# Side-chain replacements at a nanobody interface with P-II

The binder covers a largely acidic surface of the bacterial nitrogen regulatory protein P-II, spanning two helices, neighbouring strands and loops, and the C-terminal tail. All structures and effects described here come from a computational model and, though plausible, have not been verified by measurement.

Target: MFLIQAIIRPEKMAEVTDALAEADIQALTKVPVIGRGRQSGLKVGDICYKELPKEMIMTVVEDYMKDDAVQTIIKTARVGEGNRGDGRVFVIPVAESYNIRTGEQDDE

Starting nanobody: QVQLQESGGGLVQAGGSLRLSCVASGRDSNLPGMVWFRQAPGKERKFVAAIRNGRTRYAESVKGRFTISRDNAKNTVHLQMNSLKPEDTAVYYCHSSDGYFGDRYWGKGTQVTVSS

Predicted starting complex, target first:
């Protein structure tokens, strides 16, 4: 079981979440975040904004869905064939998962 | 609370066929997707096949030999297993989860034994 954590452009959120739903990944959590990269930020006149709004998506998938989830996010979150600031996807193994309603630990 | 029950396991000769069934029952038993896993003795559970919203997925080792299908009216999922091999010998489990934050359900398993 993997936690997929993706940081993407806010304007891509709707397209990414729609594509995930079509790939049978409907349940997710969105978190608005502020991102700072290595390169120059957004320049507006003489002002450079080095911290930009981003969106973080969190979803948990079974092992057999992991590759589909990652590729769906990459394909839909990128601008054109890829551009700086398109974001990043982390694939994080879940060591333990508990259902709050029942208090039971999930088995794999 | 959902309960999953597998059936249709047994002993079969190599090259033969079996049809497994998984019935979901209980409160809120209309689950979005159903998955078959199998576990050989001393091995980890391995993915076999999944069905969700009419879309199917197969492990490479069973592609072309196994077919998963769903009868929504009966809350039943089937696994048609053709051209069985000794390597297919395992306990077969049906599994479902009620989403990212939802419950995870496992059946008790059904034994499939393929003799050479």
């Amino acid at each position: 079981m993997f936690l997929i954590q993706a940081i993407i452009r806010p304007e891509k959120m709707a397209e990414v979440t729609d594509a995930l739903a079509e790939a049978d990944i409907q349940a997710l959590t969105k978190v608005p975040v502020i991102g700072r990269g290595r390169q120059s930020g957004l320049k507006v006149g003489d002002i450079c904004y080095k911290e930009l709004p981003k969106e973080m998506i969190m979803t948990v998938v079974e092992d057999y869905m992991k590759d589909d989830a990652v590729q769906t996010i990459i394909k839909t979150a990128r601008v054109g064939e890829g551009n700086r600031g398109d974001g990043r996807v982390f694939v994080i193994p879940v060591a333990e998962s508990y259902n709050i309603r029942t208090g039971e630990q999930d088995d794999e | 609370q959902v309960q999953l029950q597998e059936s249709g396991g047994g002993l079969v000769q190599a090259g033969g066929s079996l049809r497994l069934s998984c019935v979901a029952s209980g409160r809120d038993s209309n689950l979005p997707g159903m998955v078959w896993f199998r576990q050989a003795p001393g091995k980890e559970r391995k993915f076999v096949a999944a069905i969700r919203n009419g879309r199917t997925r197969y492990a490479e080792s069973v592609k072309g030999r196994f077919t998963i299908s769903r009868d929504n009216a009966k809350n039943t999922v089937h696994l048609q297993m053709n051209s069985l091999k000794p390597e297919d010998t395992a306990v077969y489990y049906c599994h479902s989860s009620d989403g990212y934050f939802g419950d995870r359900y496992w059946g008790k398993g059904t034994q499939v034994t393929v003799s050479s």

Numbering runs sequentially along each chain. Initially, the binder's CDR2 meets target E22–D24, while its V35, F47 and A50 rest against target Y64. CDR3 reaches target A27–T29, M58–E62 and the tail. Each design modifies the reference, the best design so far, and is compared with it. Replacements are always in the binder.

## CDR3 and the target strands

Design 1 makes F101P, replacing a phenylalanine that grazes target T29. The predicted effect is negative, and the starting sequence remains the reference. The model finds no reliable binding arrangement, possibly because proline restricts the loop's backbone.

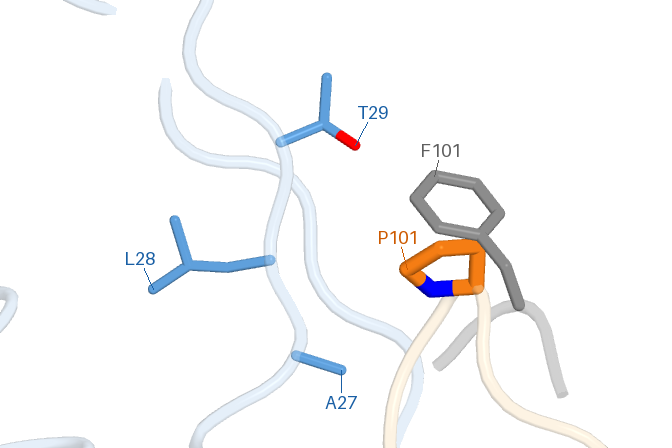
F101P near target A27, L28 and T29, with the old side chain gray, the new one orange and target residues blue. Throughout, dashed lines are the polar contacts of just the one model drawn; a bond that most other predictions lack is treated as absent in the text.

Design 2 combines Y100Q and R104K. Y100 lies against target A27, L28 and M58–V60, while R104 forms a salt bridge with target E62 and contacts D106 and D107. Predicted binding is essentially unchanged, so the reference stays. Q100 keeps most of the packing and hydrogen-bonds to the target's V60 backbone, whereas K104 retains only D106. A gain may offset a loss, or both replacements may be tolerated.

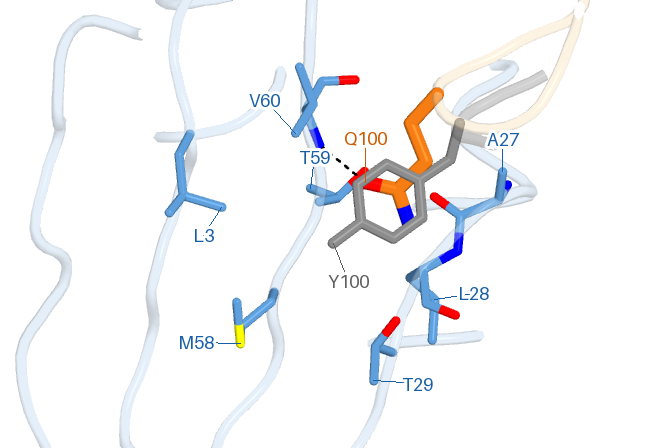
Y100Q among target A27–T29 and M58–V60.

Design 3 introduces S97W, where serine makes no lasting target contact. This is expected to help, and the design becomes the reference. The tryptophan lies across target V60, V61 and E62, so its broad ring probably covers surface that serine cannot reach.

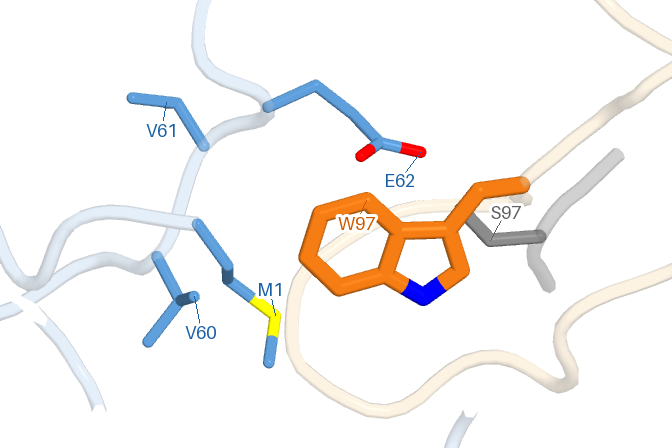
S97W beside target M1, V60, V61 and E62.

In design 4, W97L replaces that ring on target V60–E62 with leucine. A much weaker binder is expected, and W97 is retained. No dependable complex emerges, which suggests that hydrophobicity alone is insufficient and that the ring's size or flatness matters.

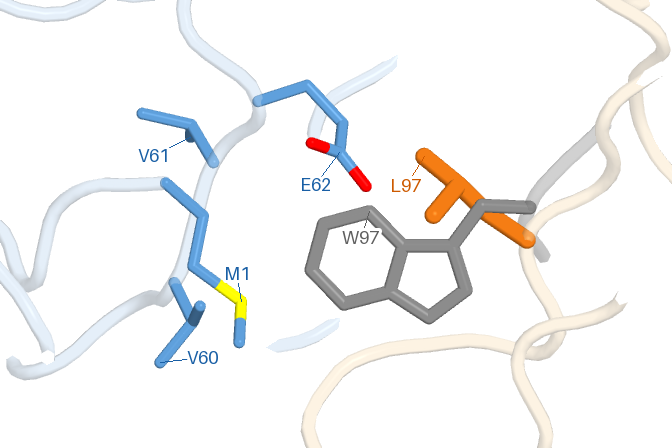
W97L with target M1 and V60–E62.

## CDR2 at the helix end, together with CDR3

Design 5 pairs G54H with F101W. G54 has no persistent contact, and F101 only brushes target A27–T29. The predicted effect is positive, and both replacements are carried forward. W101 settles against target A27, perhaps helped by its larger ring, while H54 makes no stable contact. Their contributions cannot be separated here.

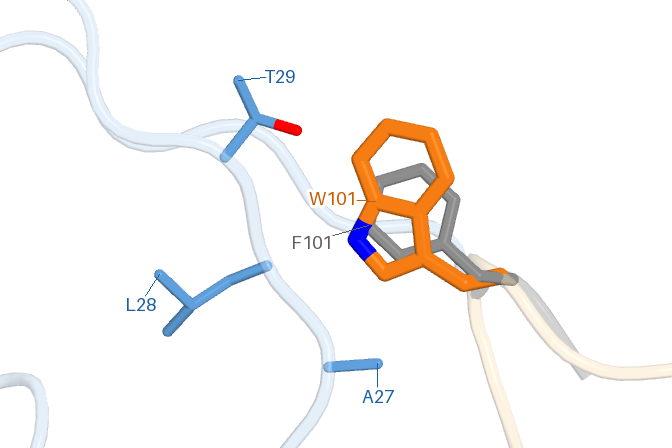
F101W beside target A27, L28 and T29.

Design 6 makes R52A, shortening an arginine that rests against target D24. It is expected to be a stronger binder and becomes the reference. A52 still touches D24, the backbones of binder N53 and H54 now hydrogen-bond to that aspartate, and H54 meets target E22. Removing the long side chain probably lets CDR2 sit closer, outweighing the loss of a positive charge near an acid.

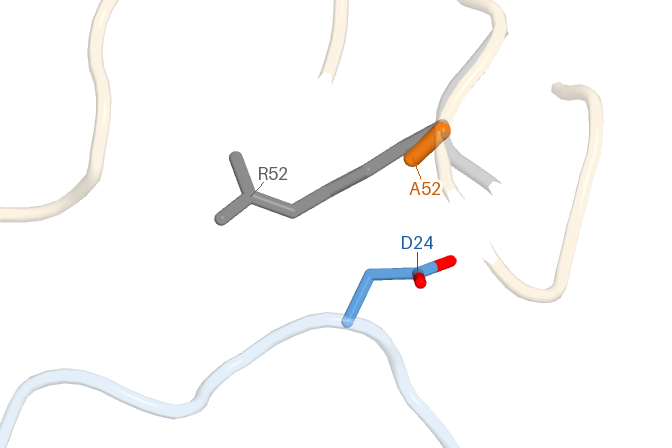
R52A next to target D24.

Design 7 carries H54E and R104K. H54 hydrogen-bonds to target D24 and the A21 backbone and touches E22; R104 contacts target M1, E62, D106 and D107. The pair is expected to hurt and is not kept. E54 disengages, neighbouring backbone bonds to D24 disappear, and K104 only skims its partners. Repulsion of E54 by the acidic helix end is a plausible cause, since R104K appeared without a net penalty in design 2.

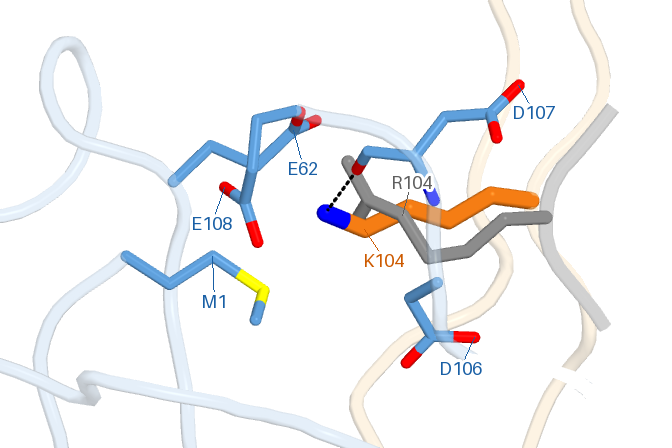
R104K near target M1, E62 and D106–E108.

Design 8 combines R55Y, W101E and R104H. R55 engages target E22–D24, W101 touches target A27, and R104 links target E62 with M1 and the tail. The predicted effect is strongly negative, leaving the reference in place. The model cannot place this binder with confidence. Losing arginines and adding an acid probably suits this negative surface poorly, though no replacement is isolated.

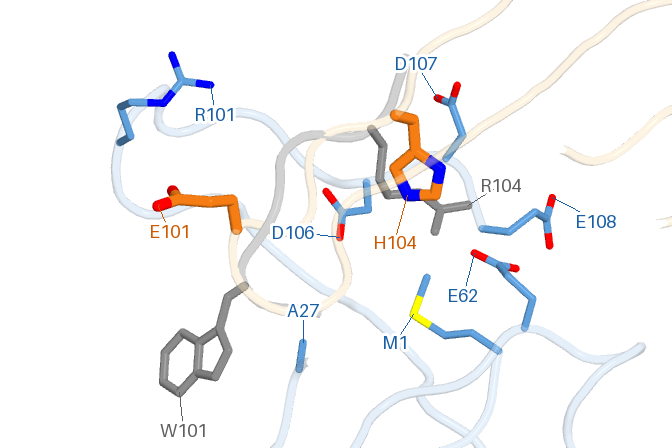
R104H and W101E with target M1, A27, E62, R101 and D106–E108.

Design 9 makes the reversions W97S and W101F, removing the tryptophans on target V60–E62 and A27. Weaker binding is expected, so both tryptophans stay. S97 loses contact, while F101 touches target A27 and L28. In light of design 3, the uncovered strand probably explains at least part of the decline.

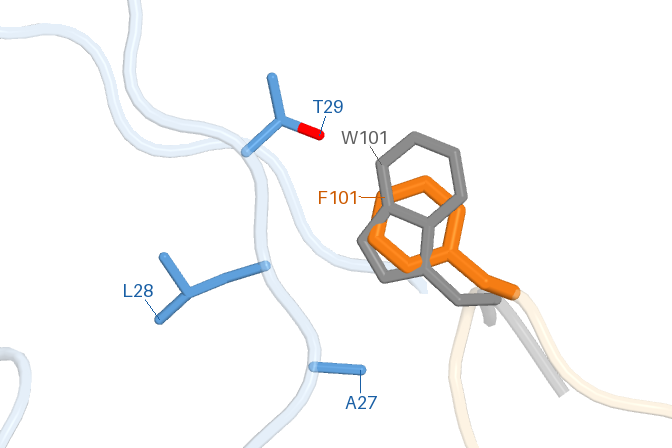
W101F beside target A27, L28 and T29.

Design 10 joins H54E with Y100F. H54 engages target A21, E22 and D24, while Y100 spans target A27, L28 and M58–V60 and hydrogen-bonds to T29. This is expected to hurt considerably, and neither is adopted. E54 again disengages, and the backbone bonds from binder N53 and R55 to D24 vanish. F100, lacking the hydroxyl, loses T29 as well as L28 and M58. Either site could contribute.

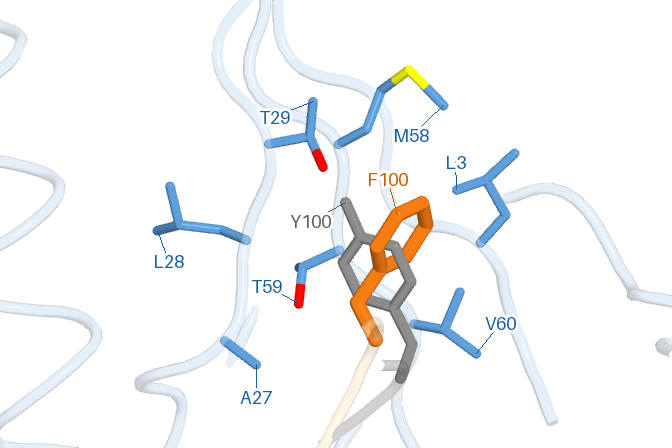
Y100F among target A27–T29 and M58–V60.

Design 11 makes only H54G, removing the histidine that contacts target A21, E22 and D24. The predicted effect is large and negative, so H54 stays. Glycine makes no lasting contact, binder N53 loses its backbone bond to D24, and R55 releases target E22 and A23. With A52 present, histidine appears to hold the surrounding loop against the target.

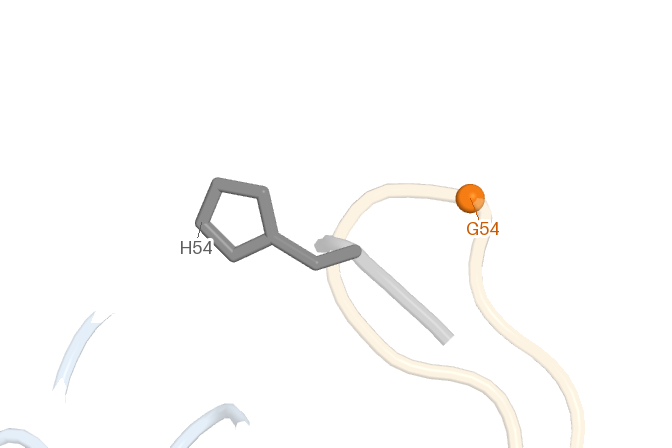
H54G, with the previous binder superimposed on the new pose.

Design 12 carries W97E and W101F, replacing the rings on target V60–E62 and A27. It is expected to be a far weaker binder and is set aside. E97 hydrogen-bonds to target Y64 but lies near the like charge of E62, which loses its bond to binder H95. F101 merely grazes target T29. Because design 9 differs only at position 97 and suffers less, charge repulsion probably adds to the cost of losing the ring.

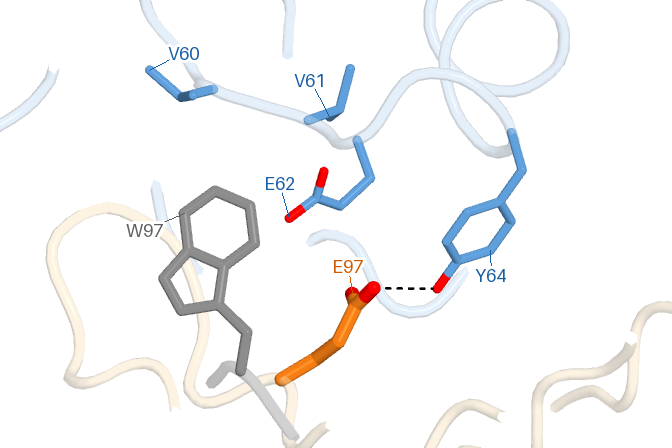
W97E with target V60, V61, E62 and Y64.

Design 13 combines A52R, R57Y and R104Y. A52 touches target D24; R57 forms salt bridges with target D24 and D68 and contacts A23, Y64 and M65; R104 pairs with target E62 beside the tail. The predicted effect is strongly negative, and the reference is unchanged. The tyrosines keep some packing but cannot form salt bridges. R52 reaches target Y64 and M65, while binder H54 loses much of its hold on E22 and D24. Lost charge pairing and crowding may both contribute.

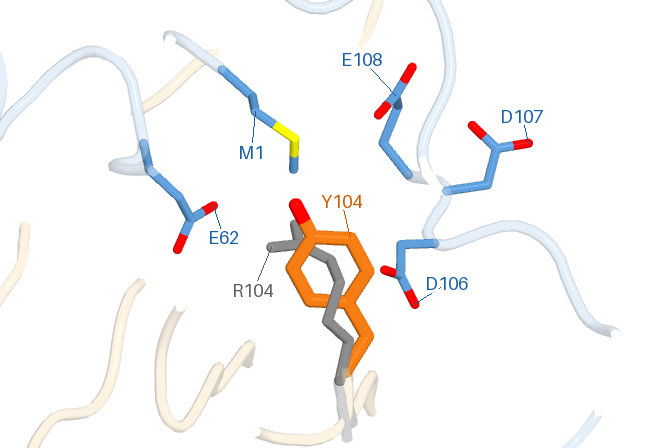
R104Y near target M1, E62 and D106–E108.

Design 14 pairs R55P with Y100F. R55 contacts target E22 and A23 and bonds to D24 through its backbone; Y100 covers target A27–T29 and M58–V60. Much weaker binding is expected, and neither replacement is retained. P55 loses contact, consistent with proline lacking a backbone NH to donate, and F100 keeps only A27 and V60. The penalty cannot be assigned to either alone.

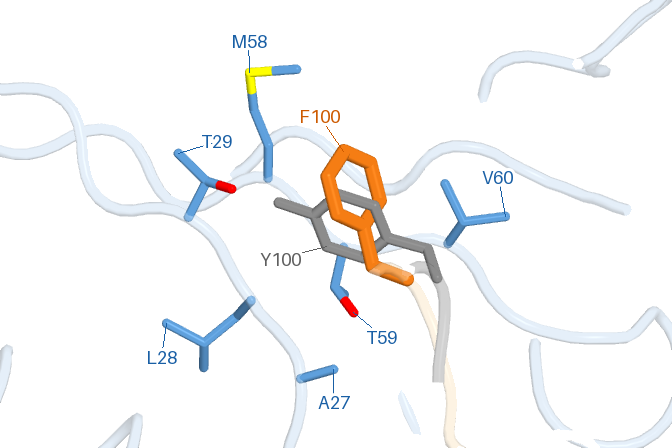
Y100F beside target A27–T29 and M58–V60.

## The loop around target D24 and A27

Design 15 makes N53S, at a residue whose backbone hydrogen-bonds to target D24. The predicted effect is neutral, and the reference stands. Serine preserves the bond, as is reasonable for an interaction made by the main chain.

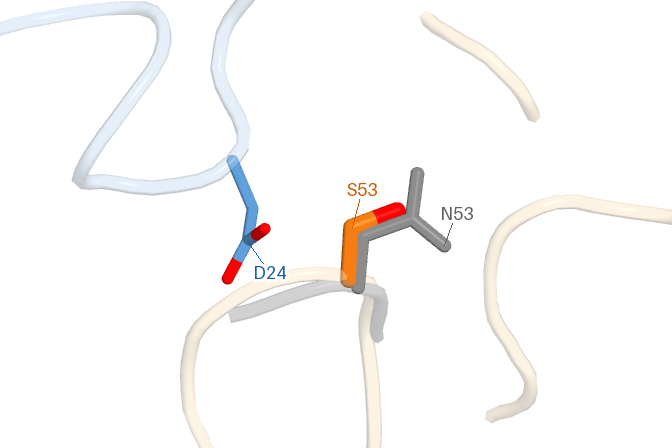
N53S next to target D24.

Design 16 carries A52S and W101V, at residues touching target D24 and A27, respectively. The combination is expected to hurt and is dropped. S52 hydrogen-bonds to D24, but the backbone bonds from binder N53 and H54 disappear, and V101 makes no sustained contact. Serine may compete for the aspartate, while valine may be too short.

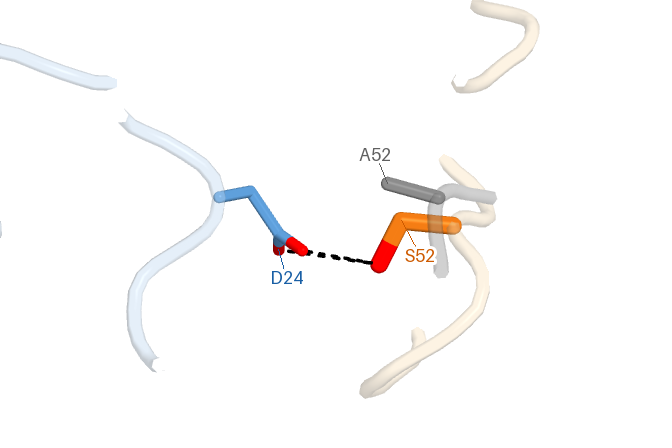
A52S next to target D24.

Design 17 combines A52S, H95K and G99L. A52 touches target D24, H95 hydrogen-bonds to target E62, and G99 brushes target A27. A much weaker binder is expected, so the reference is kept. S52 again bonds to D24 as backbone bonds are lost, here from binder H54 and R55. K95 forms a salt bridge with E62, binder W97 shifts from target V60 toward M65, and L99 adds little contact. The new polar interactions apparently fail to compensate for these shifts.

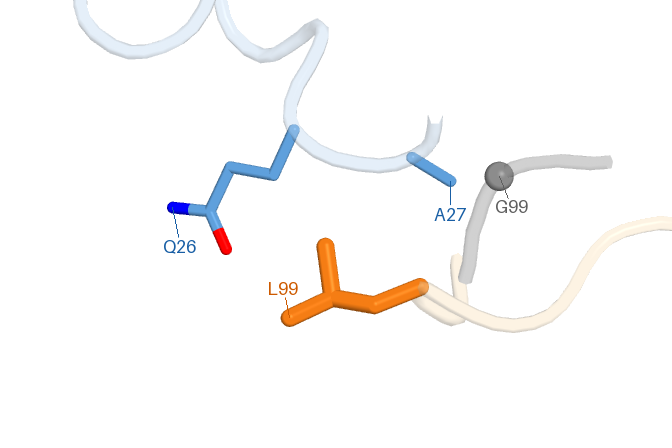
G99L near target Q26 and A27.

Design 18 brings together N53S, Y100I and W101Y. N53 bonds to target D24 through its backbone, Y100 covers target A27, L28 and M58–V60 and bonds to T29, and W101 touches A27. The predicted effect is positive, and this becomes the reference. S53 keeps the backbone bond, I100 touches only A27, and Y101 takes over the hydrogen bond to T29. Since N53S alone is neutral, the CDR3 pair probably matters, but the reduced contacts do not explain the gain.

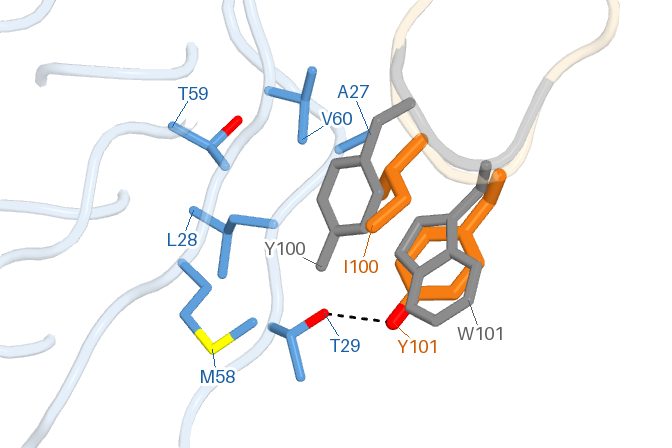
Y100I and W101Y with target A27–T29 and M58–V60.

## What the target wants from a binder

Design 18 is the best overall. It carries R52A, N53S, G54H, S97W, Y100I and W101Y, has a confidently modelled interface, and is expected to be a far stronger binder than the starting nanobody.

Final sequence: QVQLQESGGGLVQAGGSLRLSCVASGRDSNLPGMVWFRQAPGKERKFVAAIASHRTRYAESVKGRFTISRDNAKNTVHLQMNSLKPEDTAVYYCHSWDGIYGDRYWGKGTQVTVSS

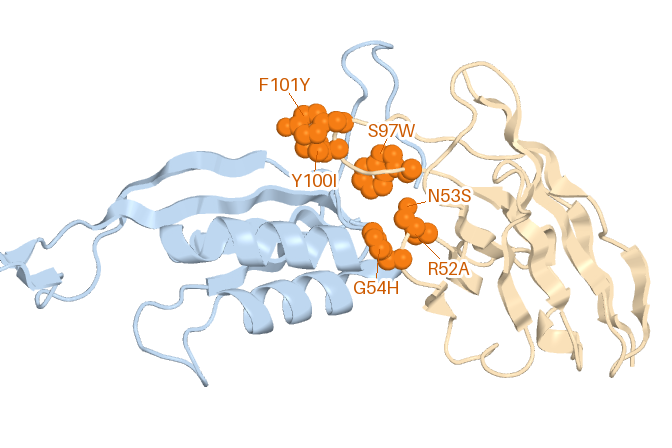
The final complex, with the target pale blue, the binder pale orange and side chains differing from the start as orange spheres.

The predictions favor tryptophan at binder position 97, covering target V60–E62, and a small alanine at 52 with histidine at 54, letting the CDR2 backbone engage target D24. Position 53 accepts asparagine or serine. Beside target A27 and T29, they favor isoleucine at 100 together with tyrosine at 101, and more generally an aromatic residue at 101.

The best model also retains hydrophobic binder residues V35, F37, F47 and A50 around target Y64, and binder R55, R57, H95, D103 and R104 as polar partners, although none is tested alone. The predictions disfavor acids at binder positions 54 and 97, leucine at 97, glycine at 54, arginine at 52 and proline at 101. Serine at 52, proline at 55 and phenylalanine at 100 also warrant caution, though they appear only in combinations.